# Side-chain substitutions in a minibinder against phosphoesterase HXTX

The binding site on phosphoesterase HXTX from Sphingomonadales poses a problem of mixed chemistry. Arginine and lysine side chains lie among histidines, aromatic rings and prolines, so a binder must accommodate positive charge, hydrogen bonding and nonpolar surface together. The structures and binding effects described here were inferred by computation, and none was measured.

Target sequence: MPGSLQNGDEAVAPIILTAMMEPRALAHFDALRRKHFPAERNFLPAHLTLFHHLPGPRADALIQDLKDEARHEGRMEARAIRPHFMRRGVSIIVDSPALMDFRFRLAERWSLDLVPQDRRGFRPHVTIQNKVSPDAAKALHAELSAGFRLFPFDVCGAALWWYRGGPWEPLREVRFRGRL

Starting sequence of the 67-residue binder: DDDDEDEELEDEIIEILFEMDMDDPENMQAYYNYYKEFKATGDLKALLEALKAYYNEYYGDDAAAAV

Modelled complex:
């Protein structure tokens, strides 16, 4: 069983961890999201989630662990490699061996705290459309697939957020400083 | 034994959550609520069944009903 969200204060919100994409990539995916994501549901900028549900009461420890794991990381190469059809939306699949390794090390460190979703089977992606009609999703997926080109970019850090039921509240950014 | 069965249930949960993207606030809130119930009961099968029902309501049964 994963570690308990209930070890501390039940009133404390869960924490989300995302990869920080370089500004060019963030702008690219965010433009796609602004164009294709229903405006009334588009509470978030484009993002690449690493962990969906970390225990809020452990916030200080999570921040320190993230800083420790990030200490020796340089920028990580990543590539957007294909659109993925969801029944009512589209996401962009991201391939990054360095990000997978970084994410795995955090998952090992936090193994007793993870919910089933976060424990294994991590597949990096950026969602650009969700909860539209199936026909709209099929059309977008076909359009993107027809013209898709590998889009390389760097991951330059990681960010922690409080989940508040809508827009996420910033908690902490940790930037990769490079290897020494 | 129980560990093998739990892994199969967790794999199904992970696949459902990937297919509906959990950064959507409504999907995230539903999962959070079901997970709180799971923490209280320890019933992983119930968690999976709740997620299947949610997924079918918003993503699955649209093809069987007039979407």
């Amino acid at each position: 069983m994963p570690g308990s969200l209930q070890n501390g204060d039940e009133a404390v919100a869960p924490i989300i961890l995302t990869a920080m994409m370089e500004p060019r990539a963030l702008a690219h995916f965010d433009a796609l999201r602004r164009k294709h994501f229903p405006a009334e549901r588009n509470f978030l900028p484009a993002h690449l989630t690493l962990f969906h549900h970390l225990p809020g009461p452990r916030a200080d420890a999570l921040i320190q662990d993230l800083k420790d794991e990030a200490r020796h990381e340089g920028r990580m190469e990543a590539r957007a490699i294909r659109p993925h059809f969801m029944r009512r939306g589209v996401s962009i699949i991201v391939d990054s061996p360095a990000l997978m390794d970084f994410r795995f090390r955090l998952a090992e460190r936090w193994s007793l705290d993870l919910v089933p979703q976060d424990r294994r089977g991590f597949r990096p992606h950026v969602t650009i459309q969700n909860k539209v009609s199936p026909d709209a999703a099929k059309a977008l997926h076909a359009e993107l697939s027809a013209g898709f080109r590998l889009f390389p970019f760097d991951v330059c850090g990681a960010a922690l957020w409080w989940y508040r039921g809508g827009p996420w509240e910033p908690l902490r950014e940790v930037r990769f400083r490079g290897r020494l | 034994d129980d560990d093998d069965e739990d892994e199969e249930l967790e794999d199904e949960i992970i696949e459902i959550l990937f297919e509906m993207d959990m950064d959507d606030p409504e999907n995230m809130q539903a999962y959070y609520n079901y997970y709180k119930e799971f923490k209280a009961t320890g019933d992983l099968k119930a968690l999976l069944e709740a997620l299947k029902a949610y997924y079918n309501e918003y993503y699955g049964d649209d093809a069987a009903a007039a979407v």

All substitutions were made in the binder. Each variant was compared with the parent sequence, meaning the best design up to that point.

## Q29E

Q29E left predicted binding about the same. In the binder's second helix, Gln29 had hydrogen-bonded to target Tyr163, whereas Glu29 made no lasting contact, which suggests that this bonding contributed little. The parent sequence was retained.

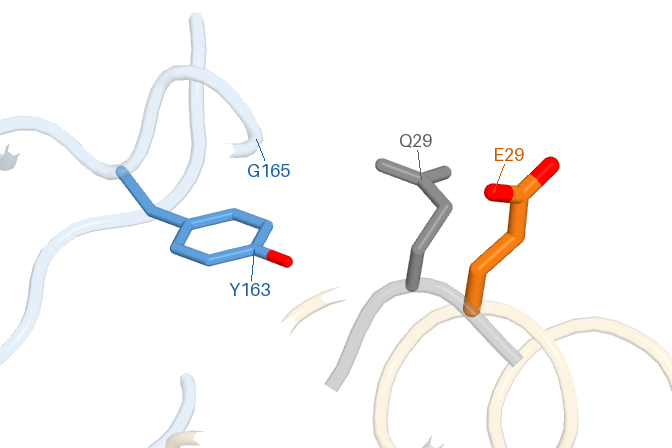
Q29E near target Tyr163 and Gly165, with the old side chain in gray, the new one in orange and target residues in blue. Each close-up shows one of several predicted models, with close polar atoms joined by dashes; some don't hold up in repeat predictions, and the text doesn't count them.

## M28Y

With M28Y, the modelled interaction got stronger. Met28, in the second helix, had rested against target Tyr163. Tyr28 kept that contact, reached target Pro14 and His53, and hydrogen-bonded to the backbone of target His52. A broad ring with a polar tip probably suited this patch, outweighing the lost contact between binder Tyr31 and target Gln117. This variant became the parent sequence.

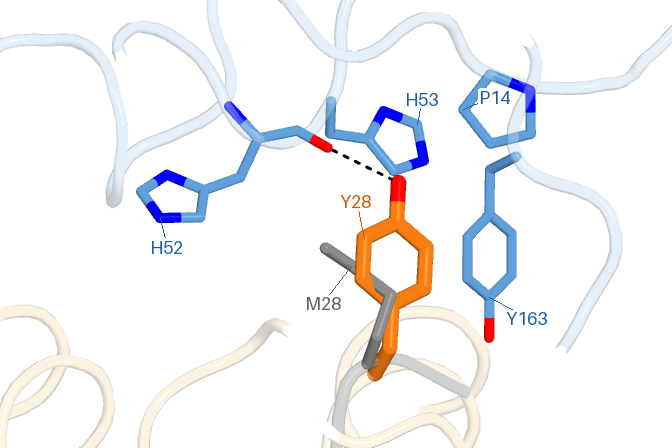
M28Y with target Pro14, His52, His53 and Tyr163.

## E10R/N27A

E10R/N27A scored far below the parent sequence and was discarded. Glu10, in the first helix, had formed salt bridges with target Arg119 and Arg120, while Asn27, in the second, had hydrogen-bonded to target Lys131. The variant could not be placed reliably on the target. Charge repulsion and a lost hydrogen bond were both plausible causes, but could not be separated.

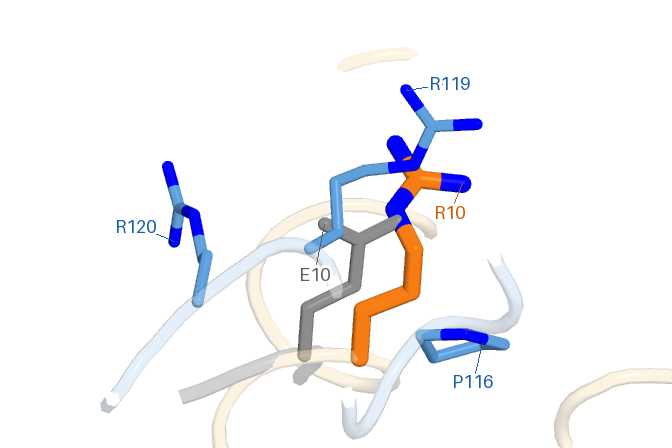
E10R with target Pro116, Arg119 and Arg120.

## Y28V/Y59F

Y28V/Y59F was predicted to be very harmful and was not kept. Valine removed the ring and hydroxyl that had engaged the target around His52 and His53. In the third helix, Tyr59 had lain against target Arg87, Arg88 and Lys131 and hydrogen-bonded to Asn130, and phenylalanine lacks its hydroxyl. No dependable binding geometry emerged, and either loss could have been responsible.

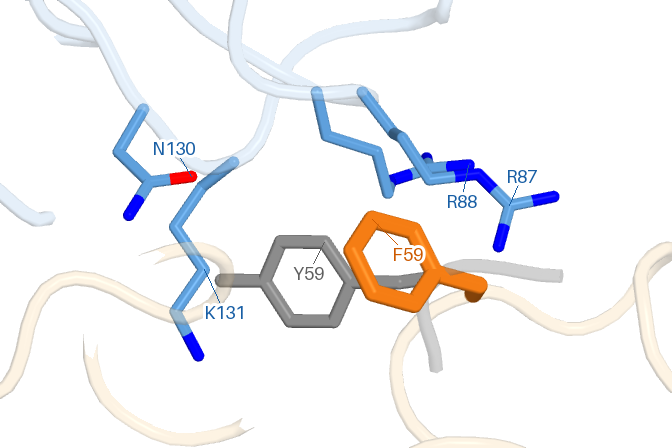
Y59F with target Arg87, Arg88, Asn130 and Lys131.

## D24Y

Predicted binding was much weaker with D24Y, so the parent sequence stood. Asp24, in the loop between the first two helices, had formed salt bridges with target Arg41 and Lys131. Tyr24 touched these residues and target Phe43 but could not pair with their charges. Binder Met20, Glu26 and Asn27 also lost polar contacts, suggesting that the bulky ring disturbed the surrounding network.

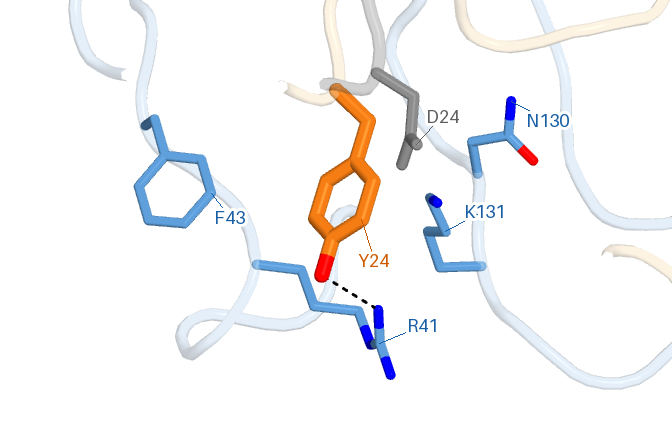
D24Y with target Arg41, Phe43, Asn130 and Lys131.

## D11W/F18Q

The D11W/F18Q variant ranked far lower and was dropped. In the first helix, Trp11 replaced a salt bridge to target Arg120 with simple packing. Phe18 had nestled against target His84, Arg123 and His125, whereas Gln18 only hydrogen-bonded to the backbone of target Gly121. Binder Glu7, Glu15 and Glu19 lost polar contacts too. Together, the substitutions apparently loosened this helix's hold, despite some new contacts on the second helix.

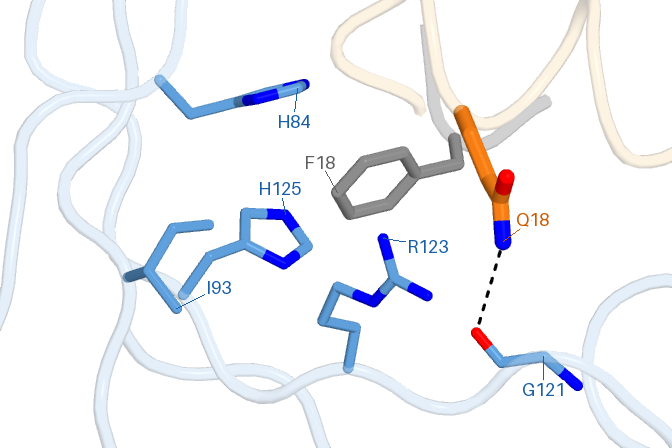
F18Q with target His84, Ile93, Gly121, Arg123 and His125.

## M22I/K36E

M22I/K36E scored above the parent sequence and replaced it. In the binder's loop, Ile22 kept methionine's contact with target Gln117 and added one with target His52. Position 36, in the second helix, had no persistent target contact as either lysine or glutamate. The branched side chain may have fitted better, although added negative charge could also have helped against this basic site.

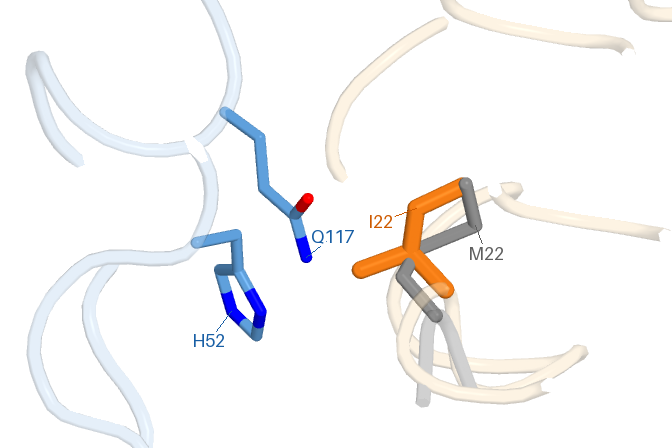
M22I with target His52 and Gln117.

## E19R

The modelled interaction became much weaker with E19R, which was rejected. Glu19, late in the first helix, had hydrogen-bonded to target His84, while Arg19 merely grazed target Met86. Losing a hydrogen-bond acceptor and bringing positive charge to an already basic surface probably explained the decline.

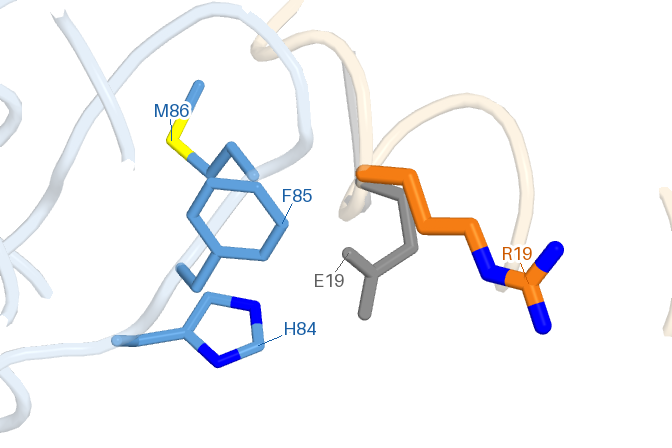
E19R with target His84, Phe85 and Met86.

## I14A/L51F

I14A/L51F ranked lower and was set aside. Ile14, in the first helix, had fitted against target Pro116 and Arg120, but alanine only brushed target Arg120 and Arg123. Binder Glu10 also lost its salt bridge to target Arg120, and new packing elsewhere did not compensate. Reduced bulk at position 14 was a likely cause, though Phe51, in the third helix and without steady target contact, might have acted through the fold.

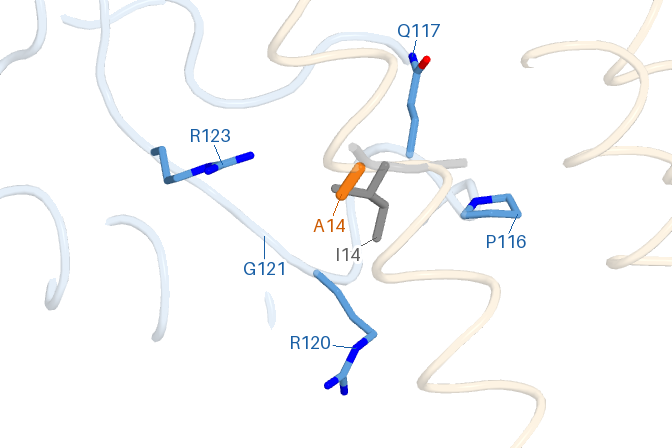
I14A with target Pro116, Gln117, Arg120, Gly121 and Arg123.

## N27D/Y32I

N27D/Y32I, both in the second helix, was predicted to be harmful and was not adopted. Asp27 turned a hydrogen bond to target Lys131 into a salt bridge, but binder Asp24 and Glu26 lost their own pairing with that lysine. Ile32 retained tyrosine's contact with target His53 and exchanged Val115 for Pro14 and Tyr163. The acids may have competed for the lysine, although the lost ring could equally have mattered.

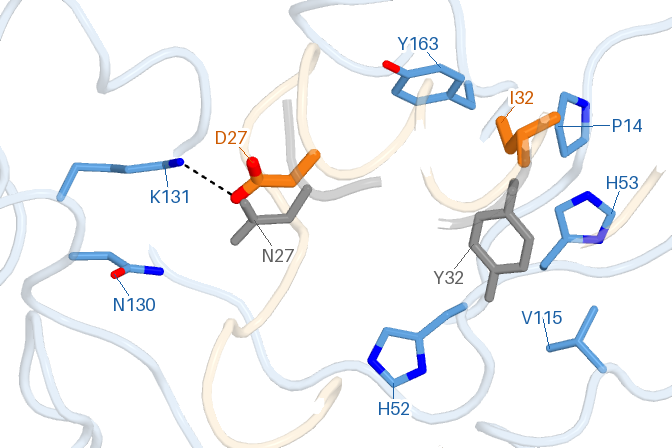
N27D/Y32I with target Pro14, His53, Val115, Lys131 and Tyr163.

## D24E

D24E scored below the parent sequence, which was kept. The longer acid left target Lys131, pairing instead with target Arg33 and lying against Phe37 and Asn130. Since tyrosine had also fared poorly here, this loop position appeared to need aspartate's short reach as well as its charge.

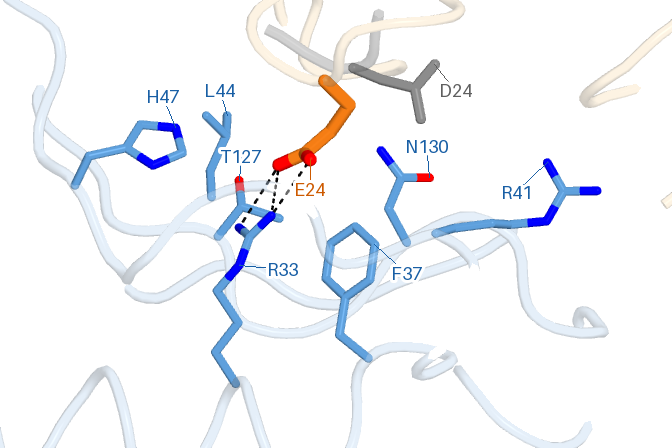
D24E with target Arg33, Phe37 and Asn130.

## E19Y/D62A

Predicted binding was weaker for E19Y/D62A, and the variant was discarded. Tyr19 lay against target His84 and Met86 without glutamate's hydrogen bond, and binder Tyr55 lost contact with target Arg87. Position 62, in the binder's tail, had no regular partner before or after. The result agreed with E19R in suggesting that the bond to target His84 mattered, although D62A also removed a negative charge.

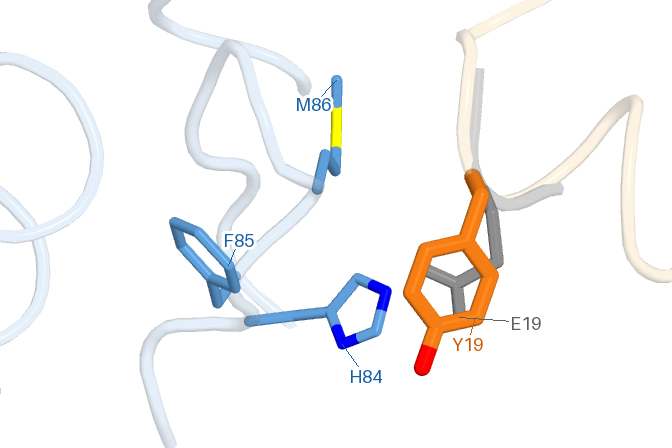
E19Y with target His84, Phe85 and Met86.

## I13L/A65V

I13L/A65V ranked higher and became the parent sequence. Neither position 13, in the first helix, nor position 65, in the tail, held a steady target contact before or after. Elsewhere, hydrogen bonds appeared between the binder's Pro25 backbone and target Tyr163, and between binder Tyr32 and target Gln117, while binder Glu7 eased away from target Arg120. Any benefit was presumably indirect, and the contacts did not reveal its origin.

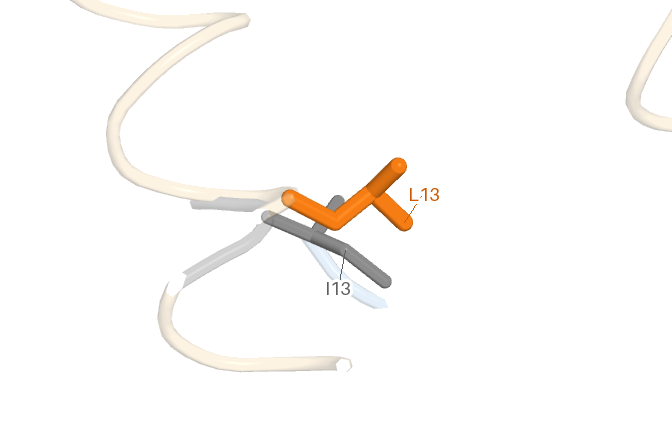
Close-up of I13L, with no target residue near enough to be drawn.

## E10D/M20T

With E10D/M20T, the modelled interaction got far weaker, and neither substitution was kept. Glu10 had paired with target Arg119 and Arg120, and Met20, at the end of the first helix, had made a backbone hydrogen bond to target Asn130. The variant's position on the target was uncertain. Aspartate may have been too short, or the branched threonine may have distorted the helix end.

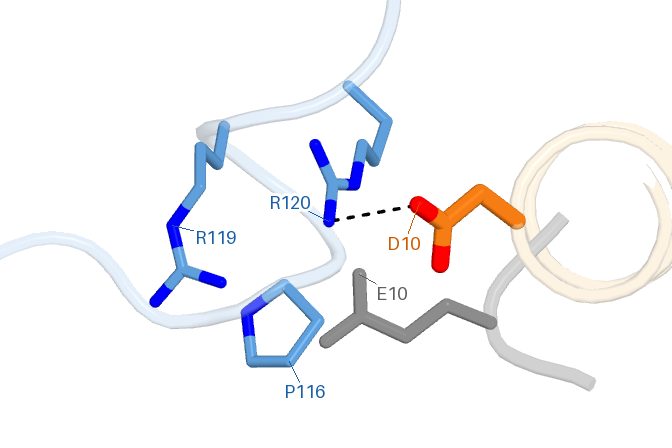
E10D with target Pro116, Arg119 and Arg120.

## E7A

E7A was predicted to be harmless, ranking about level with the parent sequence, which stayed in place. Glu7, in the first helix, had only skimmed target Arg120, and Ala7 hydrogen-bonded to it through the backbone. The acidic side chain therefore seemed dispensable.

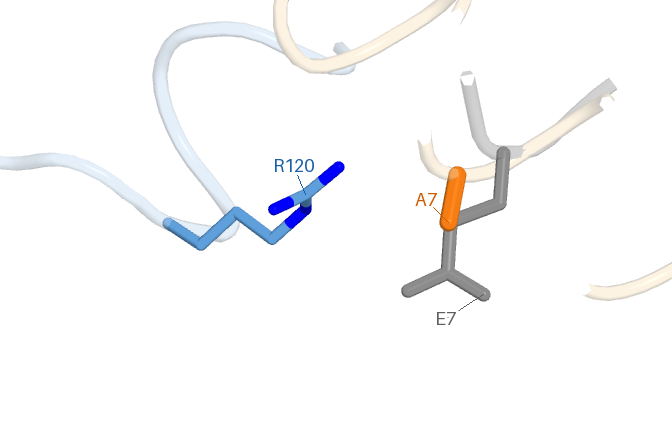
E7A with target Arg120.

## The resulting design and the target's preferences

The best design carried I13L/M22I/M28Y/K36E/A65V. It ranked far above the starting sequence, and its interface was predicted with confidence.

Final sequence: DDDDEDEELEDELIEILFEMDIDDPENYQAYYNYYEEFKATGDLKALLEALKAYYNEYYGDDAAVAV

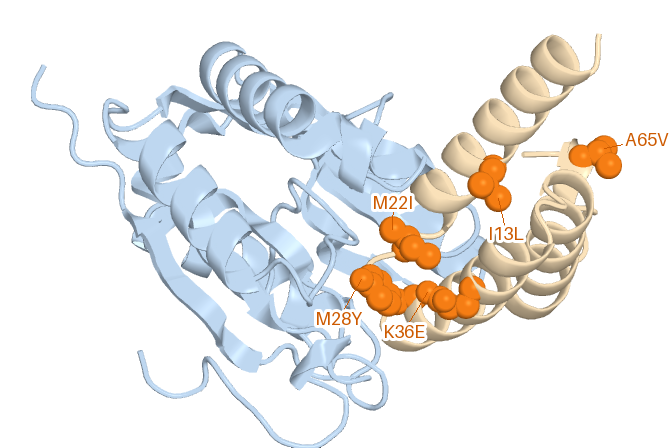
The final complex, with the target in pale blue, the binder in pale orange and side chains that differ from the start as orange spheres.

The predictions favored well-placed acids facing the target's basic and polar groups. The clearest cases were binder Asp24 at target Lys131 and binder Glu19 at target His84. Binder Glu10, Asp11 and Glu15 paired with target Arg119, Arg120 and Arg123, and binder Glu26 with target Arg41 and Lys131, though these acids were never tested alone. Binder Asp21 and Asp23 added hydrogen bonds around target Thr127 and His47.

Among the rings, tyrosine at binder position 28, beside target His52, His53 and Tyr163, was the only improvement traced to a single substitution. Paired variants were consistent with keeping nonpolar bulk at binder Ile14, Phe18 and Ile22, and tyrosines at positions 32 and 59. Positions 7 and 29 tolerated the changes tried.

The predictions argued against arginine in place of interface acids, against lengthening or enlarging Asp24, and against trading salt bridges or hydrogen bonds for packing alone. With less certainty, they also disfavored shrinking the large contact residues or crowding another acid around target Lys131.